# Shaping a nanobody interface against a YlxR domain protein

The target is a YlxR domain-containing protein from an unclassified Arthrobacter, possibly a single domain of it: MAAQDSSAHAELTLPNPAVRTCIGCRKATARDQLIRLVRSTNGTGETVALVDVQARMPGRGAWLHPGLECWRLAIKRRAIGRALPGVTNVHAVELFAEEGLPTQA

The starting binder is a nanobody (VHH) of 120 residues: QVQLQESGGGLVQPGGSLRLSCAASGLTRGVYIMSWYRQAPGKERELVATTYLTSDATQYADSVKGRFTISRDNAKNTVSLQMNSLKPEDTAVYYCNLLQVRNGIVEEYWGQGTQVTVSS

A model of the two together, with the target as the first chain:
């Protein structure tokens, strides 16, 4: 039911967002506050992690807060490979961390 | 201003091939993800293929795996979709899509589309 929903504190009919665990800090967080990673294969046949910016790609996802600390932890602890079995190359994730993340994270 | 221009659509018989191209202009600094989508009449637009600029990685919809190949020419800022073994169900308008991501801000751009028709 769509009530008129402005900036007020009216009764909300929004569903609870799905919750996912950030693989960096391991805290449960609403999915819409996380960035999705997916598994793929590159041109040399390696299994890679890619950043699924709009969460539209099919397949198993791993999730990270949009902050550099969580991304560094996930890479240091090899959490991406555990969440996305077979991933051995995270270069695309590292490059995304350099320019794609919000500056205040 | 980013602009996308598709070309290469047309009419082919089942089993034939086409090569689509998408030329991007006005690119600025950022992370870029380029995709092809398609939309048949009365259906939702669906993702066909994606290429990631930073890792040379690609993904395909299951319905096109083994038949379609996405590739990029960095010198020309052009992404191509080679479509082989075409079937009538591949008939659709094909759209080029680009996501530019910088500092957490996502901008999405679409081309105008190019018609692909596979006669039955």
């Amino acid at each position: 039911m769509a009530a008129q929903d402005s900036s007020a504190h009216a009764e909300l009919t929004l569903p609870n967002p799905a919750v996912r665990t950030c693989i960096g800090c391991r805290k449960a967080t609403a999915r819409d506050q996380l960035i999705r990673l997916v598994r793929s294969t590159n041109g040399t046949g390696e299994t890679v992690a890619l950043v699924d910016v709009q969460a539209r790609m099919p397949g198993r996802g791993a999730w990270l807060h949009p902050g550099l600390e969580c991304w560094r932890l996930a890479i240091k602890r090899r959490a991406i490979g555990r969440a996305l079995p077979g991933v051995t190359n995270v270069h695309a994730v590292e490059l995304f961390a350099e320019e794609g993340l919000p500056t205040q994270a | 201003q980013v602009q996308l221009q598709e070309s290469g659509g047309g009419l082919v018989q089942p089993g034939g091939s086409l090569r689509l191209s998408c030329a991007a202009s006005g690119l600025t600094r950022g992370v870029y993800i380029m995709s092809w989508y398609r939309q048949a009449p009365g259906k939702e637009r669906e993702l066909v293929a994606t290429t990631y600029l930073t890792s040379d990685a690609t993904q395909y919809a299951d319905s096109v795996k083994g038949r379609f190949t996405i590739s990029r020419d960095n010198a020309k800022n052009t992404v191509s979709l080679q479509m082989n073994s075409l079937k009538p169900e591949d008939t659709a308008v094909y759209y080029c899509n680009l996501l530019q991501v910088r500092n957490g801000i996502v901008e999405e751009y679409w081309g105008q589309g190019t018609q692909v028709t596979v006669s039955s």

The site spans a helical stretch of the target from H91 to G100, strand residues including V38 to N42, L50 and V51, and loop residues including V53, Q54, R56, M57 and P58. The binder's CDR1 approaches the helix, CDR2 lies along the strands, and CDR3 reaches both the helix and the loop around target V53. Residues are numbered sequentially along each chain, not by an antibody scheme.

All structures and binding effects described here come from computation, not experiment. Each trial makes its replacements in the parent, meaning the best design so far, and is judged against it.

## CDR3 and the target helix

Trial 1 examines L99I in CDR3. Predicted binding to the target is essentially unaffected by it. Binder L99 rests against target Q54, and isoleucine does the same. The two side chains share their size and nonpolar character, so moving the branch point seems to matter little here. The parent keeps L99.

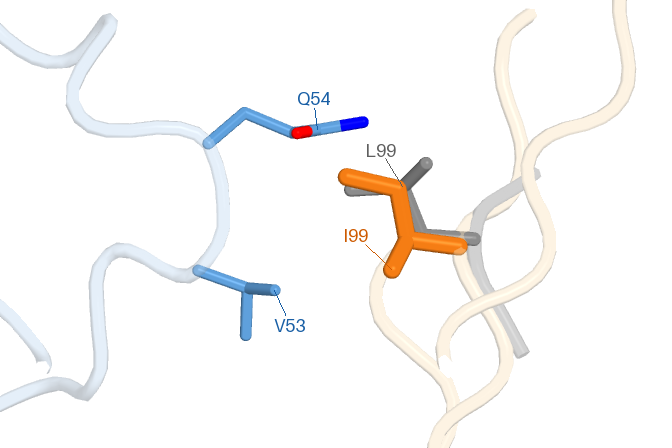
L99I beside target V53 and Q54, with the old side chain in gray, the new one in orange and target residues in blue. The close-ups each come from a single predicted structure, whose polar contacts are dashed; the text follows the consensus of the predictions, so the two can differ.

For the V101F variant of trial 2, we would expect binding to be far weaker than the parent's. Binder V101, also in CDR3, sits among target V53, F96 and G100, where the loop meets the helix. With phenylalanine, no reliable bound arrangement emerges, so there are no new contacts to inspect. A reasonable inference is that the ring is too large for the space valine fills. V101 stays.

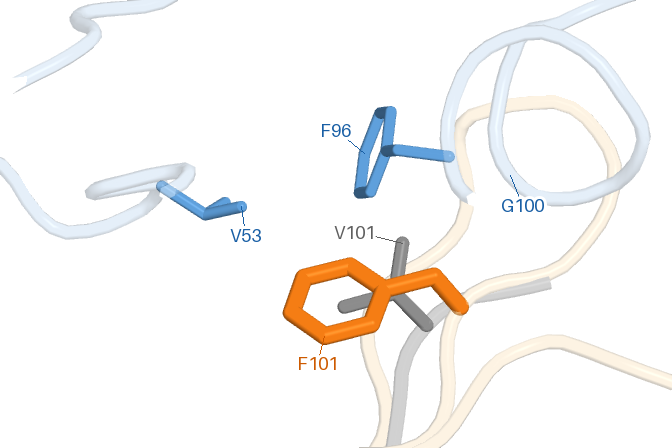
V101F with target V53, F96 and G100.

Should V101Q be made, as in trial 3, recognition of the target is predicted to deteriorate sharply. Valine's contacts with target V53, F96 and G100 again give way to a complex that cannot be modelled with confidence. Glutamine is longer than valine and would bring an amide into nonpolar surroundings, and either feature could be costly. The parent is unchanged.

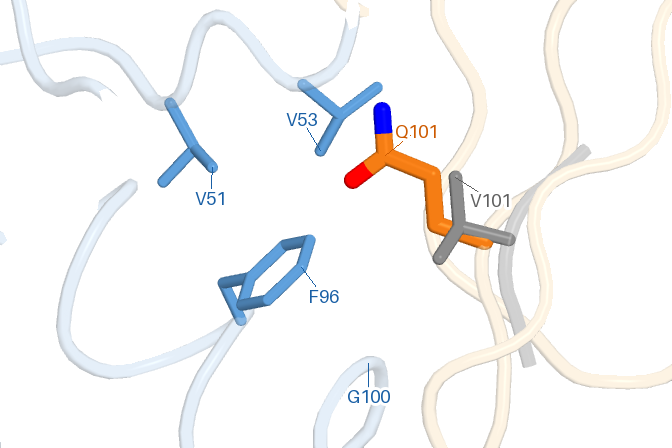
V101Q with target V51, V53, F96 and G100.

Trial 4 combines V31I in CDR1 with N103R in CDR3, and the modelled interaction gains strength over the parent. Binder V31 touches only target F96, whereas the longer isoleucine also reaches L95 and E99 on the same helix. Binder R103 does what asparagine did, making a backbone-to-backbone hydrogen bond with target E99 and lying against T103. Elsewhere, binder R29 stops leaning on target E99.

Wider coverage of the helix could explain the gain, as could a positive charge near a glutamate, although R103 shows no salt bridge. Because the replacements arrive together, neither can take the credit. Both enter the parent.

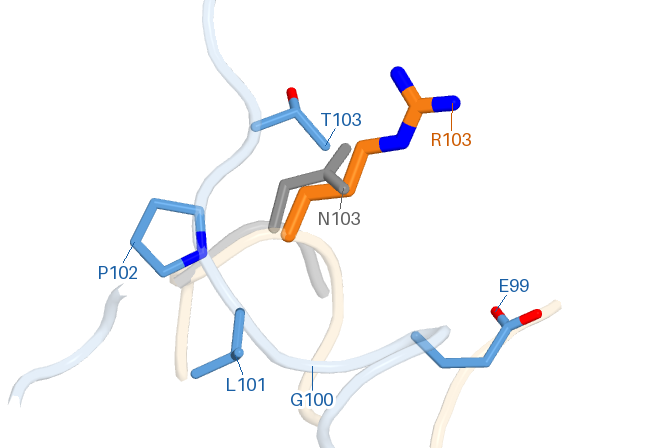
N103R with target E99, G100, L101, P102 and T103.

## The helix and its neighbouring strands and loops

With S55P in place in trial 5, the binder is predicted to hold the target better. Binder S55, in CDR2, has no consistent contact, while proline settles against target H91 and A92. Its neighbours adjust as well. Binder Y52 gains contact with target A92, binder D56 meets target N42, and binder T58 forms a hydrogen bond to the backbone of target T41. In exchange, binder A57 leaves target L50, and a backbone-to-backbone bond between binder D56 and target G43 disappears.

Proline offers a small nonpolar surface and restricts the backbone, so it may both cover the helix and steady the loop. P55 is carried forward.

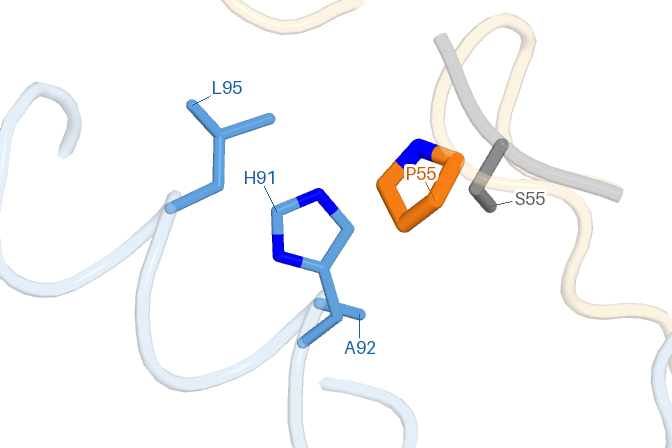
S55P with target H91, A92 and L95.

Trial 6 examines V101L in CDR3. Predicted binding is greatly diminished by it. Leucine retains valine's contacts with target V53 and F96 but misses G100, and binder L99 loses a contact that it makes with target V53 in this parent. Since leucine is also nonpolar, hydrophobicity alone is evidently not enough. The position seems to need valine's compact shape, with its branch close to the backbone, and V101 is retained.

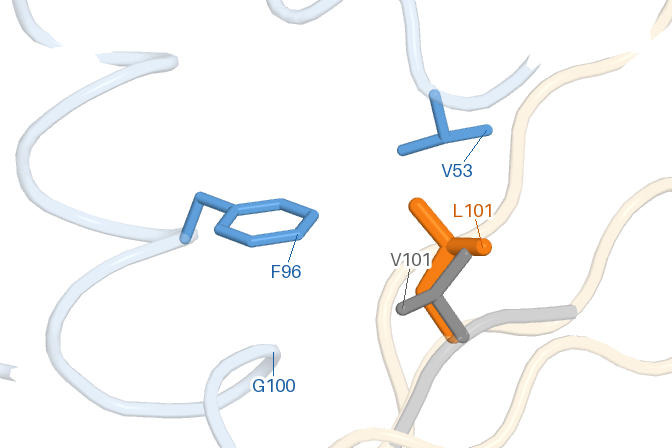
V101L with target V53, F96 and G100.

For trial 7, which pairs D56G in CDR2 with E108Y in CDR3, we would expect weaker binding than the parent's. Binder D56 lies against target N42 and hydrogen bonds to the backbone of G43, which glycine only grazes. Binder E108 hydrogen bonds to target Q54, which tyrosine scarcely reaches. Binder L47 and T50 also leave target M57, and binder Y52 shifts from target A92 to M57.

New contacts of binder R29 with target E99 and binder P55 with target V48 apparently do not compensate. The lost hydrogen bonds are a plausible cause, but the cost cannot be divided between the replacements. Neither is kept.

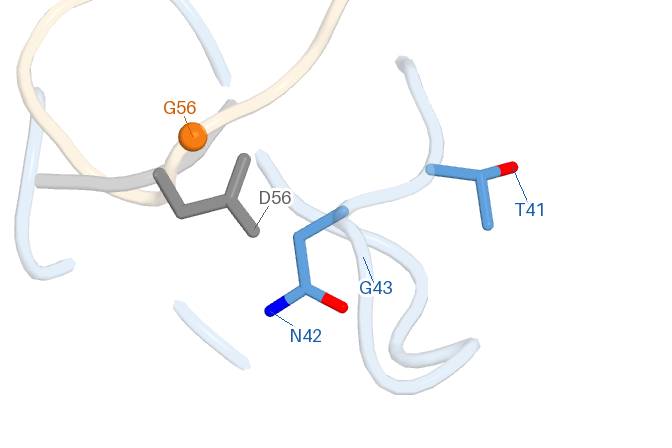
D56G with target T41, N42 and G43.

Should Y52R be made in CDR2, as in trial 8, modelled recognition of the target will deteriorate severely. Binder Y52 contacts target L50 and A92. Arginine keeps L50, gives up A92 and adds a hydrogen bond to the backbone of target V51. Meanwhile, binder L47 and T50 lose target M57, and binder D56 loses target N42. A long, charged side chain probably suits this largely nonpolar patch poorly and unsettles the surrounding packing. The parent retains Y52.

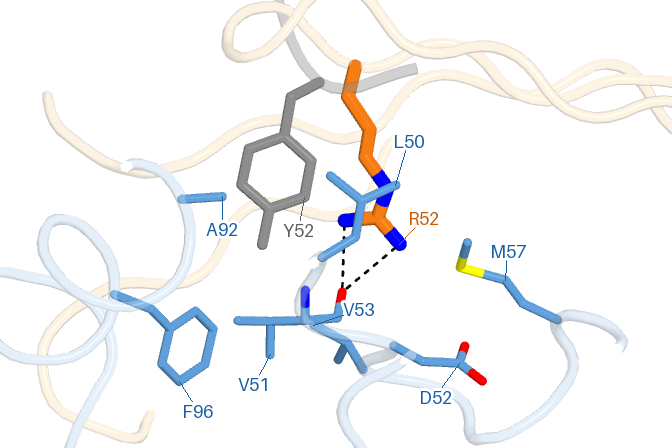
Y52R with target L50, V51, D52, V53, M57, A92 and F96.

## The target loop from V53 to P58

In trial 9, the computed interaction of the L99H variant loses a great deal of strength against the parent. Like leucine, histidine at this CDR3 position contacts target V53 and Q54, and it adds a hydrogen bond to Q54. Farther away, however, binder L47 loses target M57, and binder Q59 loses both its packing and its hydrogen bond with target P58.

The flat, polar ring may seat the binder differently along this loop, something an aliphatic side chain avoids. A new hydrogen bond has to be weighed against changes across the whole interface. L99 remains.

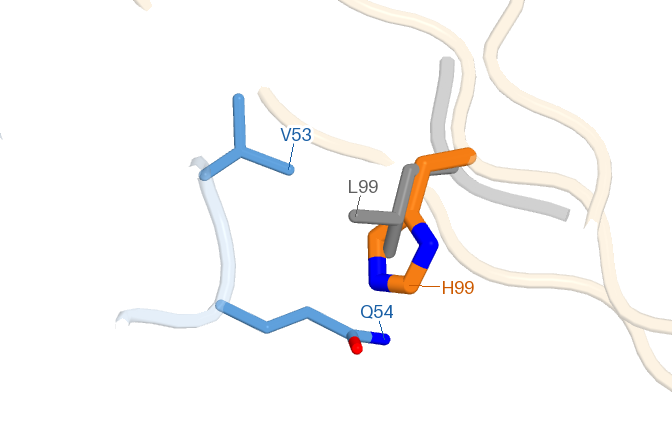
L99H with target V53 and Q54.

With Q59L in CDR2, the binder of trial 10 is expected to bind the target better. Binder Q59 hydrogen bonds to the backbones of target R39 and P58 and touches M57 and P58. Leucine cannot make those bonds, but it nestles among target V38, S40, L50, M57 and P58. This mostly nonpolar cluster joins the strands to the loop, and burying it is probably worth more than the polar bonds given up. L59 becomes part of the parent.

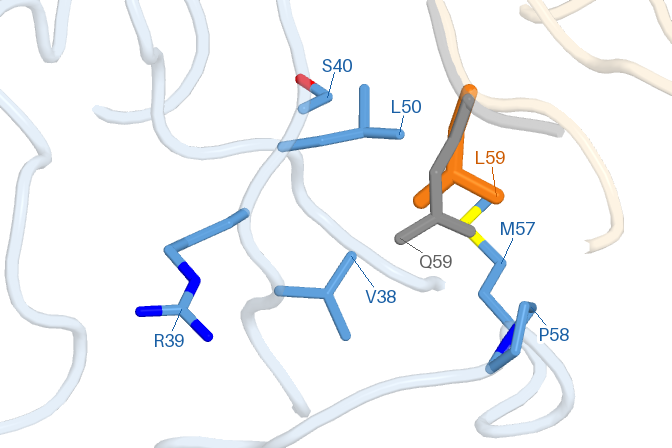
Q59L with target V38, R39, S40, L50, M57 and P58.

Trial 11 examines Q100N in CDR3. Modelled binding is about the same with it. Neither glutamine nor the shorter asparagine makes a lasting contact with the target, and the amide chemistry is conserved. Binder Y52 picks up a hydrogen bond to the backbone of target V51, without evident benefit. The parent keeps Q100.

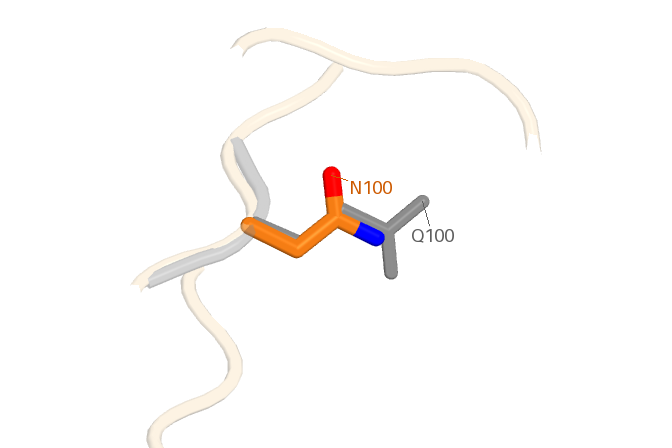
Q100N, with no target residue near enough to be drawn.

For the L59Y variant of trial 12, we would expect weaker binding than the parent's. Of leucine's partners, target V38, S40, L50, M57 and P58, tyrosine keeps only P58. Binder L47 also loses target M57. Hydrogen bonds appear between binder Y52 and the backbone of target V51, and between the backbone of binder T58 and target S40, but they do not make up the difference. The rigid ring seems unable to enter the hollow that leucine fills, so L59 stays.

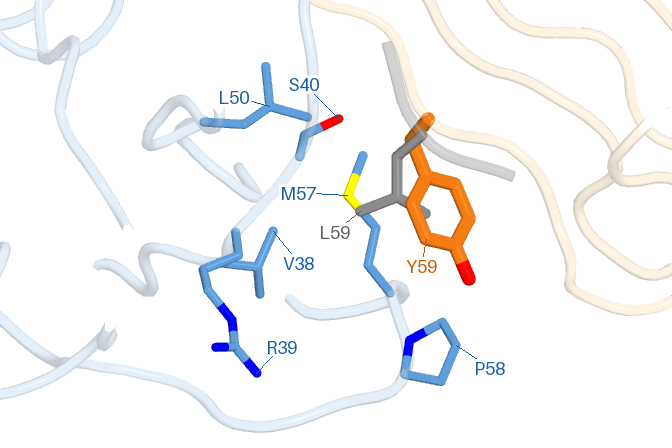
L59Y with target V38, R39, S40, L50, M57 and P58.

## Across the three binding loops

Should Y32N be made in CDR1, as in trial 13, recognition of the target is predicted to improve. Neither the tyrosine nor the asparagine touches the target consistently, so the contacts do not explain this result. An indirect effect on the shape of CDR1 is possible but unproven. N32 is carried forward.

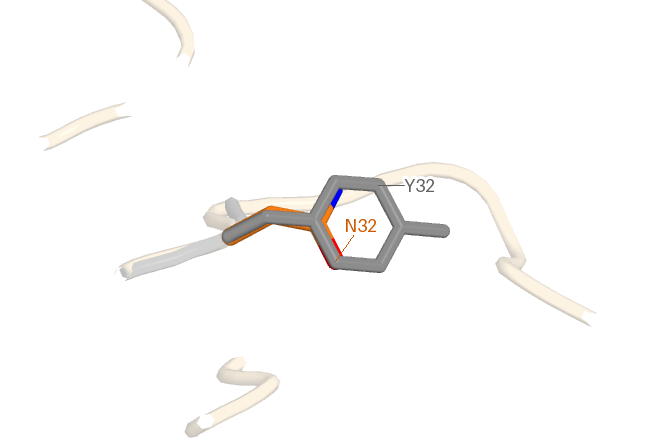
Y32N, which lies too far from the target for any of its residues to be drawn.

In trial 14, the modelled interaction of the Y52P variant gains strength over the parent. Proline keeps tyrosine's contact with target L50 and drops the one with A92, so the gain does not come from added contacts. It may instead stiffen CDR2 in a useful shape while remaining nonpolar beside L50. Arginine also gave up A92, which suggests that its difficulty lay more in its length or charge. P52 joins the parent.

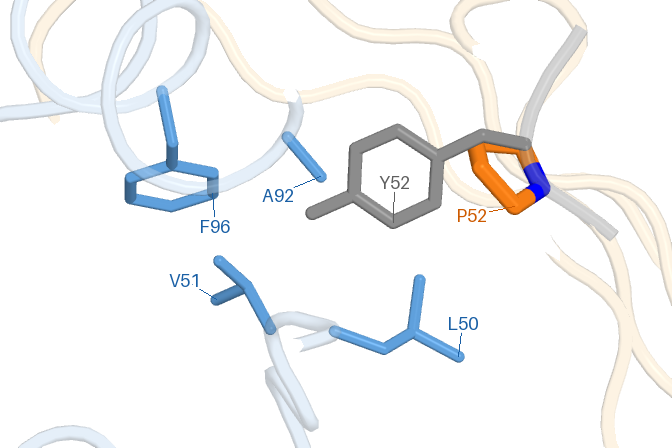
Y52P with target L50, V51, A92 and F96.

With L99I in place in trial 15, now in a much altered parent, the binder is expected to bind about as well as before. Leucine here contacts target Q54, and isoleucine contacts both Q54 and V53. The added contact brings no clear advantage, in agreement with trial 1. L99 is retained.

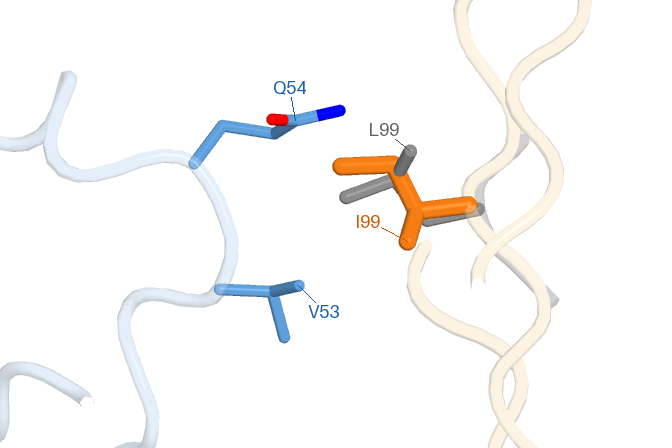
L99I with target V53 and Q54.

Trial 16 examines V101W in CDR3. Predicted binding is sharply diminished by it. Tryptophan keeps valine's partners, target V53, F96 and G100, and extends to target I35, while binder V106 loses its hold on target V53. Reaching more of the target need not mean fitting it better, and the large ring probably displaces the neighbouring part of CDR3. Every replacement tried at this position is larger than valine, so crowding could account for them all. V101 stays.

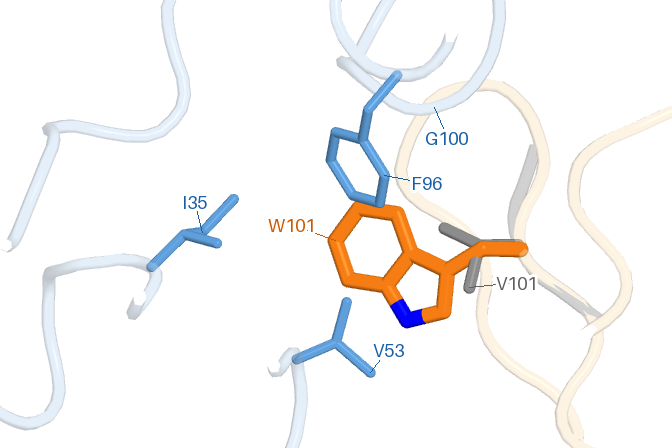
V101W with target I35, V53, F96 and G100.

For trial 17, which combines I33R in CDR1 with D56I in CDR2, we would expect far weaker binding than the parent's. Binder I33 only brushes target V51 and V53, while binder D56 contacts target N42 and hydrogen bonds to the backbone of G43. The variant yields no dependable model of the complex. Arginine would bring charge to a nonpolar spot, and isoleucine cannot supply aspartate's side-chain hydrogen bond, but either or both could be responsible. Neither is adopted.

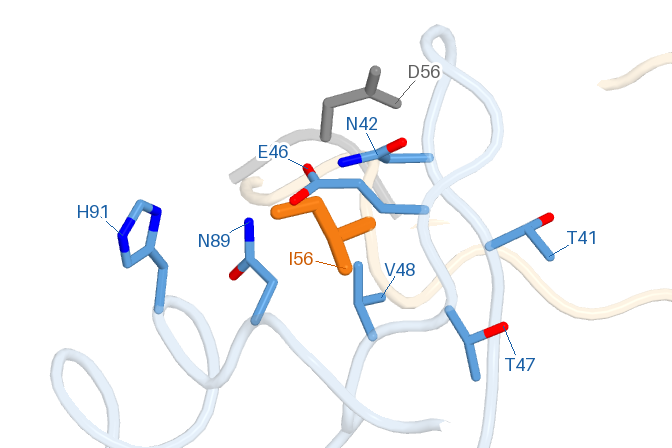
D56I, with the variant laid onto the parent's pose, near target T41, N42, E46, T47, V48, N89 and H91.

## The resulting interface

The best design overall is the one from trial 14, carrying V31I, Y32N, Y52P, S55P, Q59L and N103R: QVQLQESGGGLVQPGGSLRLSCAASGLTRGINIMSWYRQAPGKERELVATTPLTPDATLYADSVKGRFTISRDNAKNTVSLQMNSLKPEDTAVYYCNLLQVRRGIVEEYWGQGTQVTVSS

It is predicted to bind far better than the starting nanobody, and its interface is modelled with confidence.

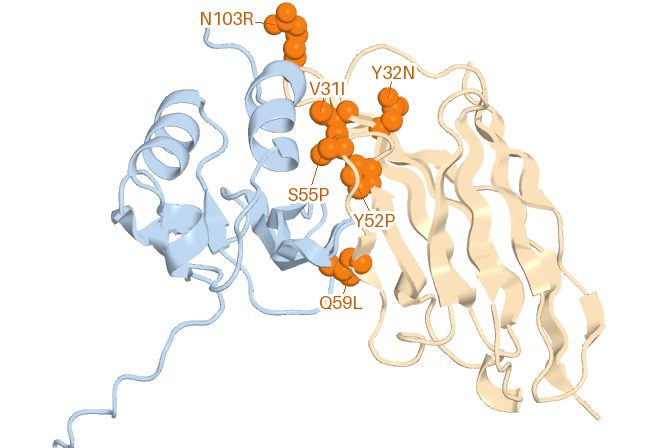
The whole final complex, with the target in pale blue, the binder in pale orange and side chains that differ from the start as orange spheres.

The predictions favor closely fitting nonpolar side chains at the heart of this site. Binder position 101 calls for valine among target V53, F96 and G100. Position 59 favors leucine in the hollow around target V38, L50 and M57, and position 99 accepts leucine or isoleucine beside target Q54. In CDR2, proline is favored at 52 against target L50 and at 55 against the helix. Binder I31 also covers that helix, though it was favored only together with R103, and N32 helps for reasons the contacts do not reveal.

Polar contacts frame this core and appear worth preserving. Binder Y37 and E108 engage target R56, with E108 also bonding to Q54. Binder D56 and T58 hold the target segment from S40 to G43, and the backbones of binder R103 and G104 bond to target E99 and G100.

The predictions argue against larger side chains at binder position 101, tyrosine at 59, histidine at 99 and arginine at 52, and against both paired changes that removed D56. On this target, they favor a snug fit that leaves neighbouring contacts intact over extra bulk or an isolated new hydrogen bond.